Biochemist: The target is a PqqD family protein from Bacillota, or possibly one domain of it: MKKMEKSIKIVRQDNGAVVFDKSTGIYFQTNDVGVYILECLSKDIDIKSIIEKIVSEFGINIKQAESDVKEFIKSLREVGLY

The starting minibinder is: MLIVFIVYSSEKAAEIGKKAYDALMKGEISEEELKEFLLDELDKADGVDELEVIVFIDGKKMRFLLRKRNKNN

Structural biologist: Every structure and every effect on binding here is a computational prediction, not a measurement.

Biochemist: Is Y to K at position 21 better, worse or a tie?

Structural biologist: Better, as predicted. In the binder's first helix, Y21 packs against target Q29 and T30 and hydrogen-bonds to the backbone of N15, T30 and N31. Lysine keeps only the T30 packing, but other binder residues gain: A14 makes a backbone hydrogen bond to Q29, K18 meets Q13, and M25 meets N31. Removing the bulky ring may let the helix settle more closely. This variant becomes the template.

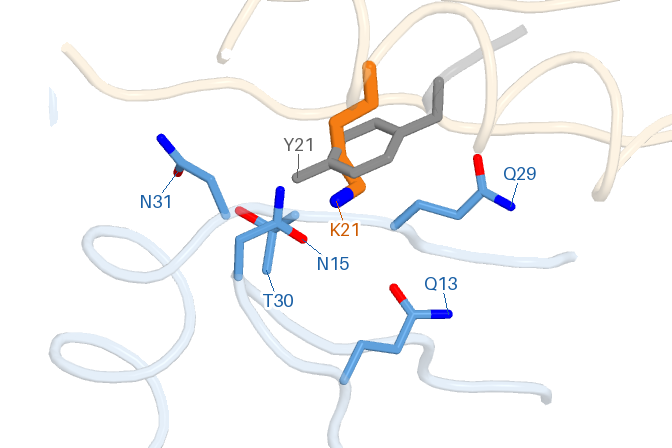
Y to K at binder position 21, with the old side chain gray, the new one orange, and target Q13, N15, Q29, T30 and N31 blue. Dashes in these pictures mark polar contacts in a single prediction; the discussion ignores those that don't recur across predictions.

Biochemist: What's the binding verdict on V to K at position 7?

Structural biologist: Strongly unfavorable, with much weaker predicted binding. V7, in the binder's first strand, pairs backbone to backbone with target Y27. Lysine hardly reaches Y27, and the binder's neighboring I6 loses its packing against F28. Valine's branched side chain favors an extended strand, so a long, charged replacement probably unsettles the pairing.

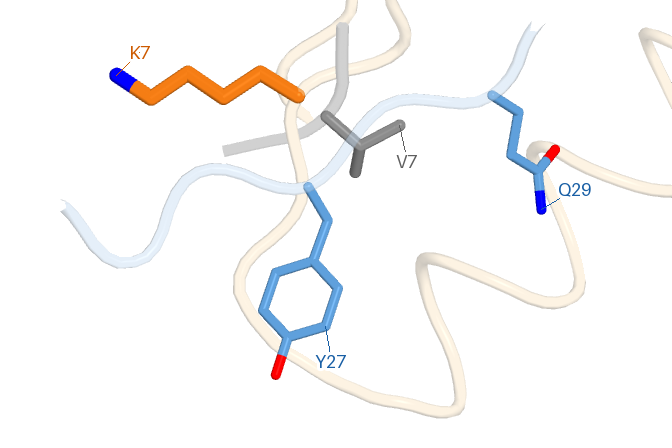
V to K at position 7, with target Y27 and Q29.

Biochemist: After V to S at position 7, how does the binder compare with the template?

Structural biologist: It is predicted to bind worse. Serine keeps the backbone bond to target Y27, and binder K21 even gains a hydrogen bond to Q13, so the contacts don't explain the decline. Both replacements give up a hydrophobic, strand-favoring side chain, which may be what matters here.

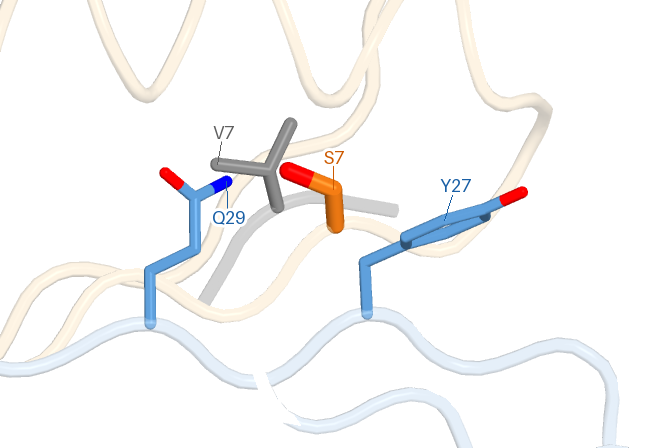
V to S at position 7, with target Y27 and Q29.

Biochemist: Which way does binding move with Y to A at position 8?

Structural biologist: Downward, in the prediction. Y8, at the end of that strand, rests against target I26. Alanine gives this up and makes a backbone bond with Y27 instead. The new bond apparently cannot make up for the ring's cover over a hydrophobic side chain.

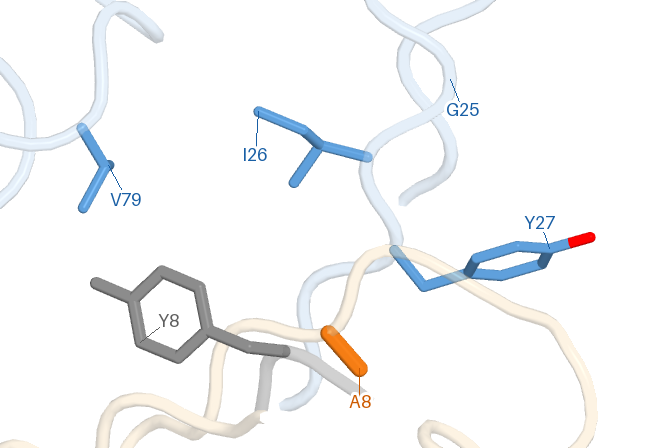
Y to A at position 8, with target G25, I26, Y27 and V79.

Biochemist: Any binding benefit from F to Y at position 5?

Structural biologist: None; it is a large predicted liability. F5, in the middle of the first strand, pairs its backbone with target Q29. With tyrosine the binder shifts and that pairing disappears. The ring now lies against target F28, T30, F72 and S75, with a hydrogen bond to S75. Binder L2 leaves F72 for other contacts, while M1 and I3 lose backbone bonds to N31 and T30. The added hydroxyl may be hard to accommodate in the original arrangement.

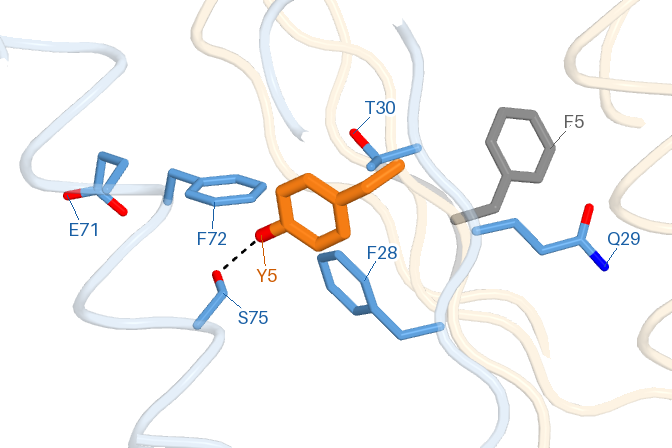
F to Y at position 5, with target F28, Q29, T30, E71, F72 and S75.

Biochemist: Better, worse or a tie for S to G at position 9?

Structural biologist: Much better, by prediction. S9, in the loop after the first strand, has no consistent contact with the target. Glycine forms a backbone bond with target G25, extending the pairing, while binder K21 gains packing against Q29 and M25 against N15. Glycine allows backbone angles that other residues find costly, which plausibly lets the loop turn toward G25. This is the new template.

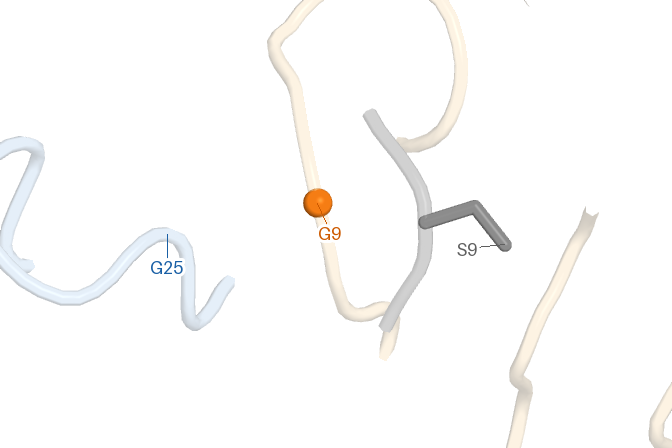
S to G at position 9, with target G25.

Biochemist: What's the verdict on F to N at position 5?

Structural biologist: Unfavorable: predicted binding is far weaker. Asparagine keeps the backbone pairing with target Q29 and also packs against it. However, binder L2, V4 and I6 lose contact with E71, S75 and E78 on the target's helix, and binder D58 comes near the like-charged target D68. Phenylalanine may support the binder's own core and so position the strand.

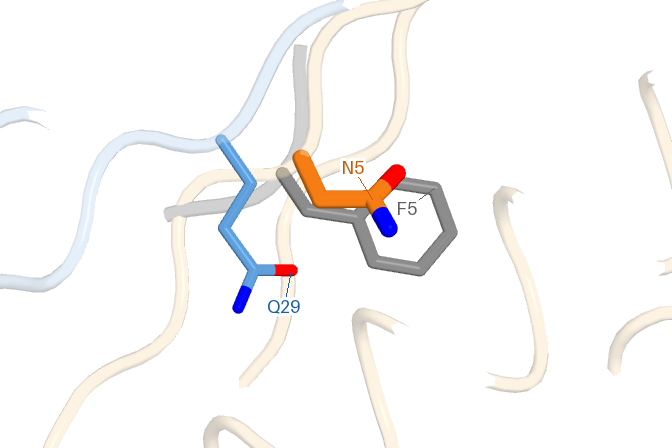
F to N at position 5, with target Q29.

Biochemist: Following I to P at position 3, how does the binder compare?

Structural biologist: It is expected to bind far worse than the template. I3, early in the first strand, makes backbone hydrogen bonds to target T30 and N31 and packs against N31. Proline keeps the T30 bond and the packing but loses the hydrogen bonding to N31, as fits a residue with no backbone NH to donate. Binder M25 also comes away from N15 and N31, and L2 from E71.

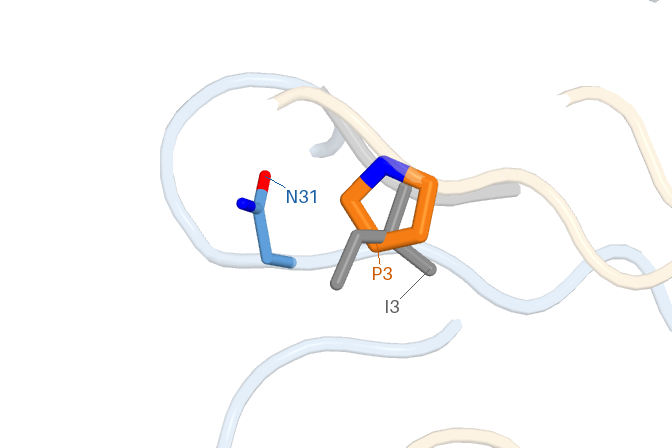
I to P at position 3, with target N31.

Biochemist: In which direction does K to E at position 21 take binding?

Structural biologist: Nowhere much; the prediction stays flat. Lysine packs against target Q29 and T30 in this template. Glutamate keeps T30 and exchanges the Q29 contact for a hydrogen bond to the backbone of N31, while binder M25 loses N15. Since either charge serves, the earlier gain probably reflects a slimmer, flexible side chain. The template keeps lysine.

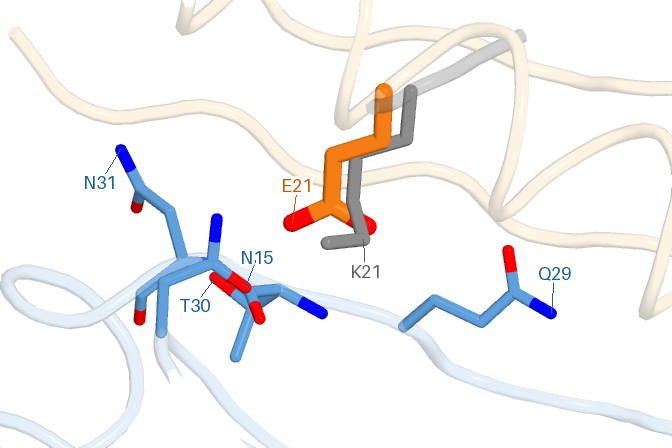
K to E at position 21, with target N15, Q29, T30 and N31.

Biochemist: Does D to T at position 22 bring any benefit?

Structural biologist: No predicted benefit, and no harm. Both residues only graze target N15 from the binder's first helix. Binder L2 gains a backbone bond to D68, and K21 bonds to the backbone of T30, without changing the outcome. Position 22 seems too peripheral to matter much, and aspartate stays.

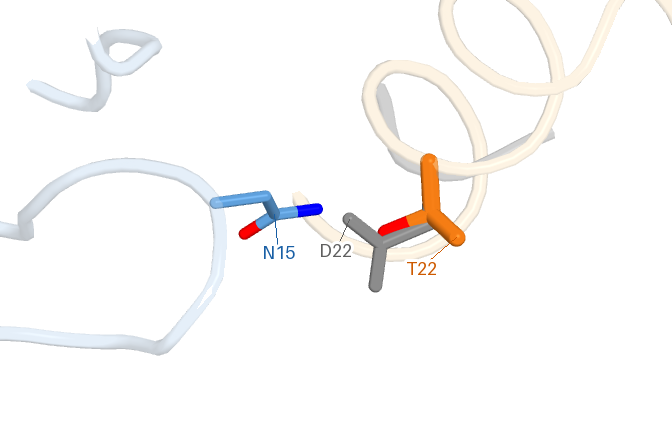
D to T at position 22, with target N15.

Biochemist: How would you tag I to Y at position 3: better, worse or tie?

Structural biologist: A predicted tie. Tyrosine preserves isoleucine's backbone bonds to target T30 and N31 and its packing against N31, and binder L2 adds a backbone bond to D68. The site seems to have room for a large ring as long as the backbone can still pair. The mutation is not carried forward.

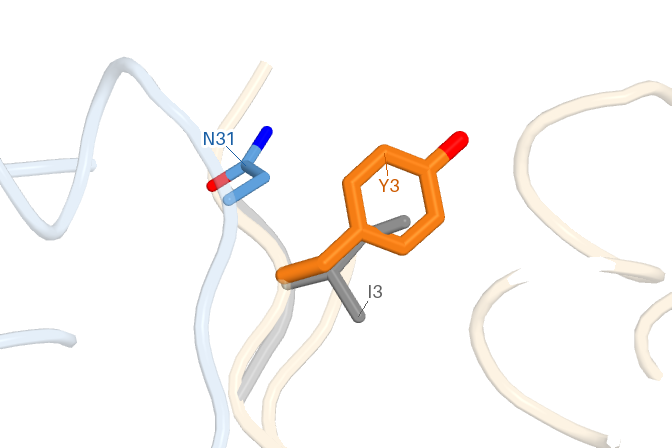
I to Y at position 3, with target N31.

Biochemist: And the verdict on M to R at position 1?

Structural biologist: Indifferent, with no real change in predicted binding. The binder's first residue hydrogen-bonds to target N31 through its backbone, which arginine does equally well. The positive charge finds no salt bridge, even with target D68 in the vicinity. Methionine remains.

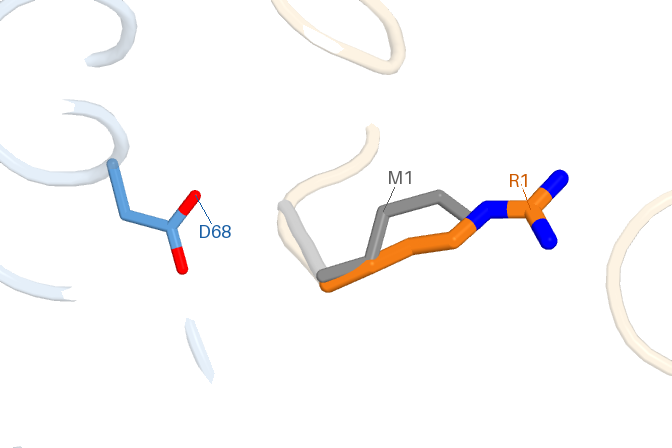
M to R at position 1, with target D68.

Biochemist: With F to E at position 5, how does the binder stand against the template?

Structural biologist: It binds far worse in the prediction. Glutamate retains the backbone pairing with target Q29 and adds a side-chain hydrogen bond to it. Meanwhile binder K18 loses its backbone bond to Q29, and K21 its packing there. A charge in place of the hydrophobic ring may disturb how the binder's helix sits against its strand.

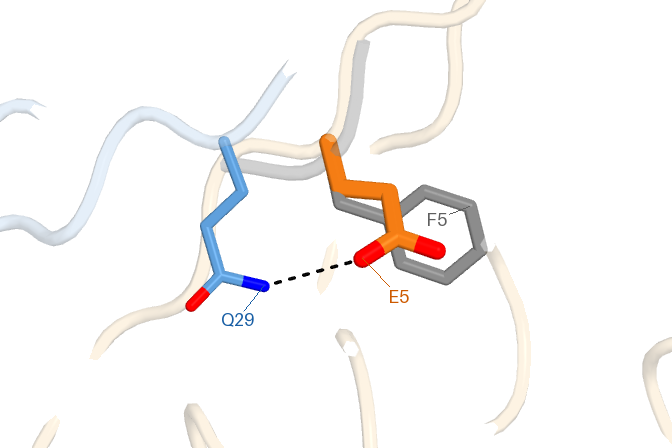
F to E at position 5, with target Q29.

Biochemist: Which way does binding go with F to Q at position 5?

Structural biologist: Sharply downward, as modelled. Glutamine makes the same bonds to target Q29 as glutamate. As with asparagine, binder L2, V4 and I6 lose E71, S75 and E78, and binder D58 approaches target D68. Charge alone therefore cannot be the trouble. All the replacements, tyrosine included, add polarity, suggesting that this position needs a fully nonpolar side chain.

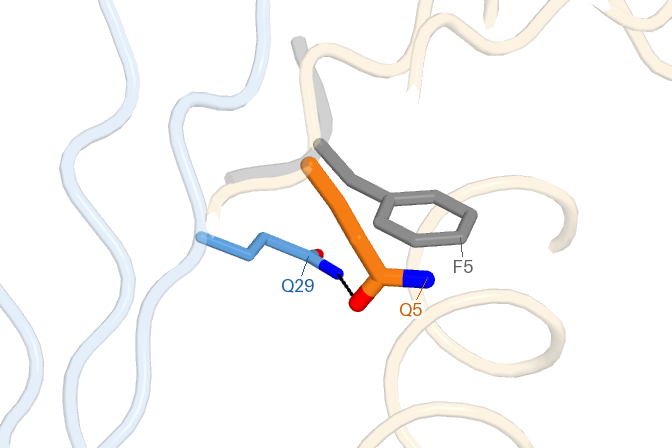
F to Q at position 5, with target Q29.

Biochemist: Is there any benefit from L to N at position 2?

Structural biologist: No, it carries a heavy predicted cost. L2, just before the first strand, nestles among target V33, D68, E71 and F72. Asparagine keeps only D68, touching it and bonding to its backbone. Binder I3 loses a backbone bond to N31 and F56 loses K74, although G59 gains a backbone bond to E71. A polar amide is probably a poor match for the greasy surface of V33 and F72.

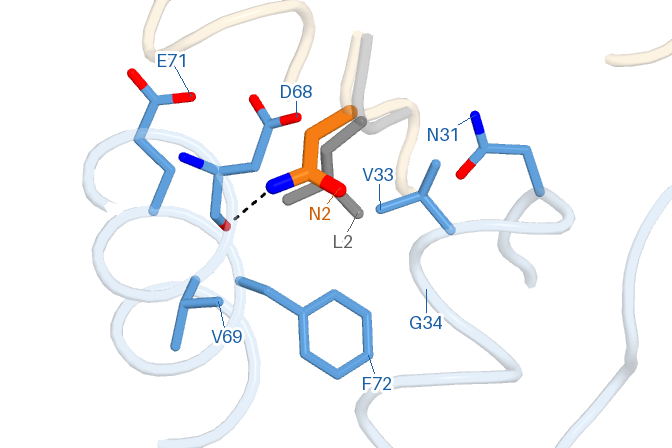
L to N at position 2, with target N31, V33, G34, D68, V69, E71 and F72.

Biochemist: Is G to Y at position 17 better, worse or level?

Structural biologist: Far worse, by prediction. This position in the binder's first helix has little contact with target Q29 either way. Binder V7 gains packing against Y27, and K21 gains hydrogen bonds to Q13 and N15, but L2, V4 and I6 lose E71, S75 and E78. My inference is that the ring crowds a tight spot and tilts the binder away from the target's helix.

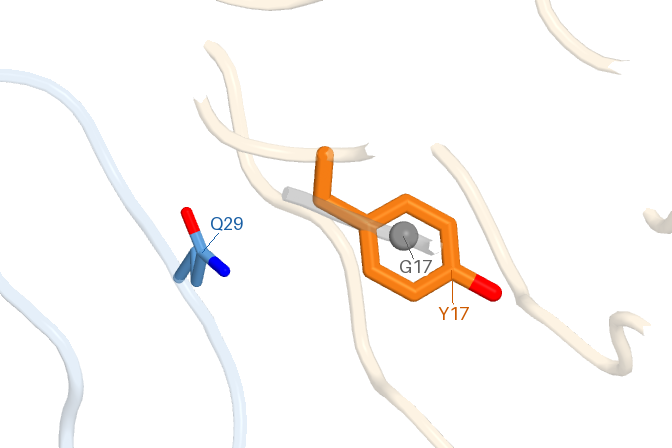
G to Y at position 17, with target Q29.

Biochemist: What's the binding verdict on V to L at position 4?

Structural biologist: Unfavorable, with weaker binding expected. From the first strand, V4 fits against target F28, F72 and S75; leucine keeps only F28. Binder L2 loses E71, and I6 and I54 lose E78, though F56 picks up E71. Both side chains are hydrophobic, so shape is the likely issue, with the longer leucine holding the surfaces apart.

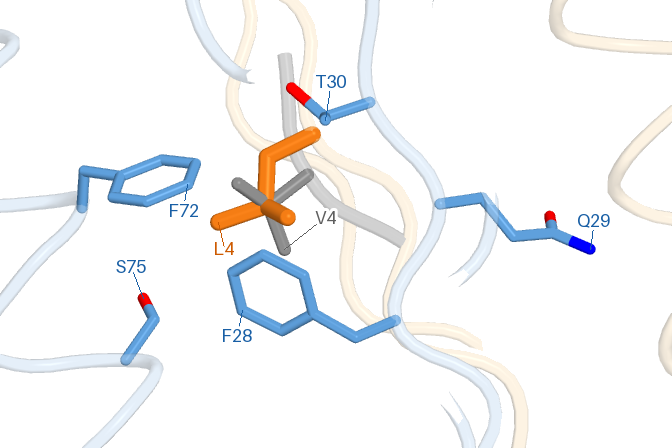
V to L at position 4, with target F28, Q29, T30, F72 and S75.

Biochemist: After A to Q at position 14, how does the binder compare with the template?

Structural biologist: Its predicted binding is much worse. A14, in the first helix, packs against target Y27 and makes a backbone bond to Q29. Glutamine keeps both, and the only loss is binder E11's backbone bond to Y27. That hardly explains so large a drop, though crowding where the helix meets Y27 is possible.

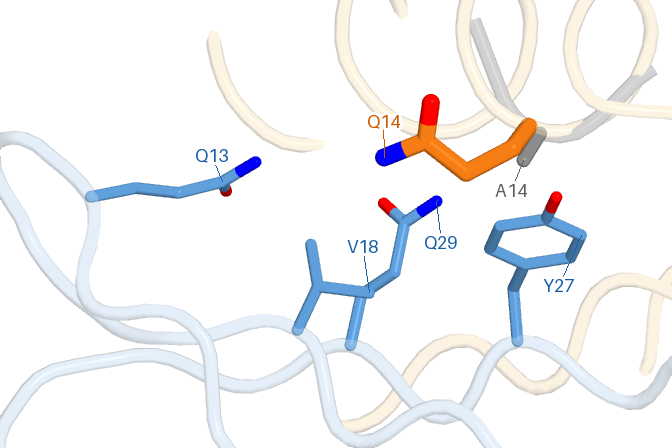
A to Q at position 14, with target Q13, V18, Y27 and Q29.

Biochemist: Where does binding move with I to T at position 3?

Structural biologist: Down, in the prediction. Threonine keeps the backbone bonds to target T30 and N31 and the packing against N31. Yet binder L2, V4 and I6 lose E71, S75 and E78, while F56 gains E71. Since tyrosine is tolerated and proline is not, this position seems to need both a free backbone NH and some hydrophobic bulk.

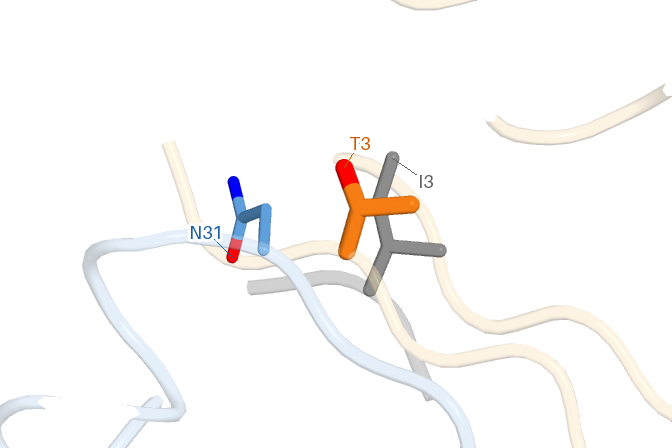
I to T at position 3, with target N31.

Biochemist: Which design is best overall?

Structural biologist: The template carrying Y to K at position 21 and S to G at position 9. It is predicted to bind far better than the starting design, with a confidently modelled interface: MLIVFIVYGSEKAAEIGKKAKDALMKGEISEEELKEFLLDELDKADGVDELEVIVFIDGKKMRFLLRKRNKNN

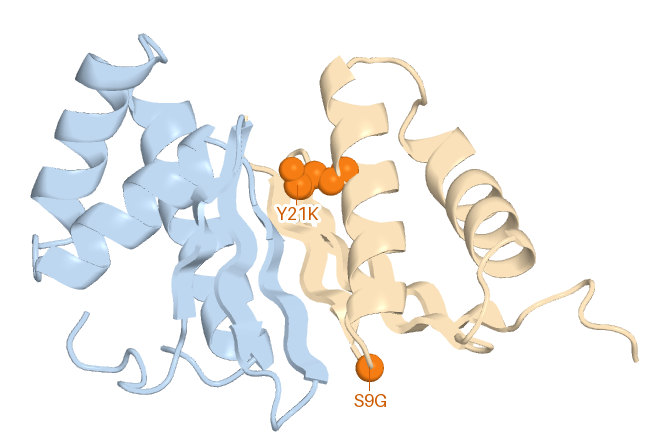
The final complex, with the target pale blue, the binder pale orange, and side chains that differ from the start as orange spheres.

Biochemist: So what does this target want from a binder?

Structural biologist: The predictions favor a strand that pairs with the target's backbone, through binder positions 3, 5, 7 and 9 opposite N31, Q29, Y27 and G25. They favor a bulky, largely hydrophobic residue at 3, phenylalanine at 5, valine at 7 and glycine at 9. The intervening side chains cover the target's hydrophobic surface: leucine at 2 against V33 and F72, compact valine at 4 against F28 and F72, and tyrosine at 8 against I26. Binder I6 against V79 and the salt bridge from binder K61 to E78 also feature, though neither is tested by mutation.

In the binder's helix, the predictions favor small residues at 14 and 17 and a flexible side chain of either charge at 21, while 1 and 22 look permissive. They argue against proline or threonine at 3, extra bulk at 4, 14 or 17, a trimmed side chain at 8, and polar replacements at 2, 5 or 7, even those that add a hydrogen bond.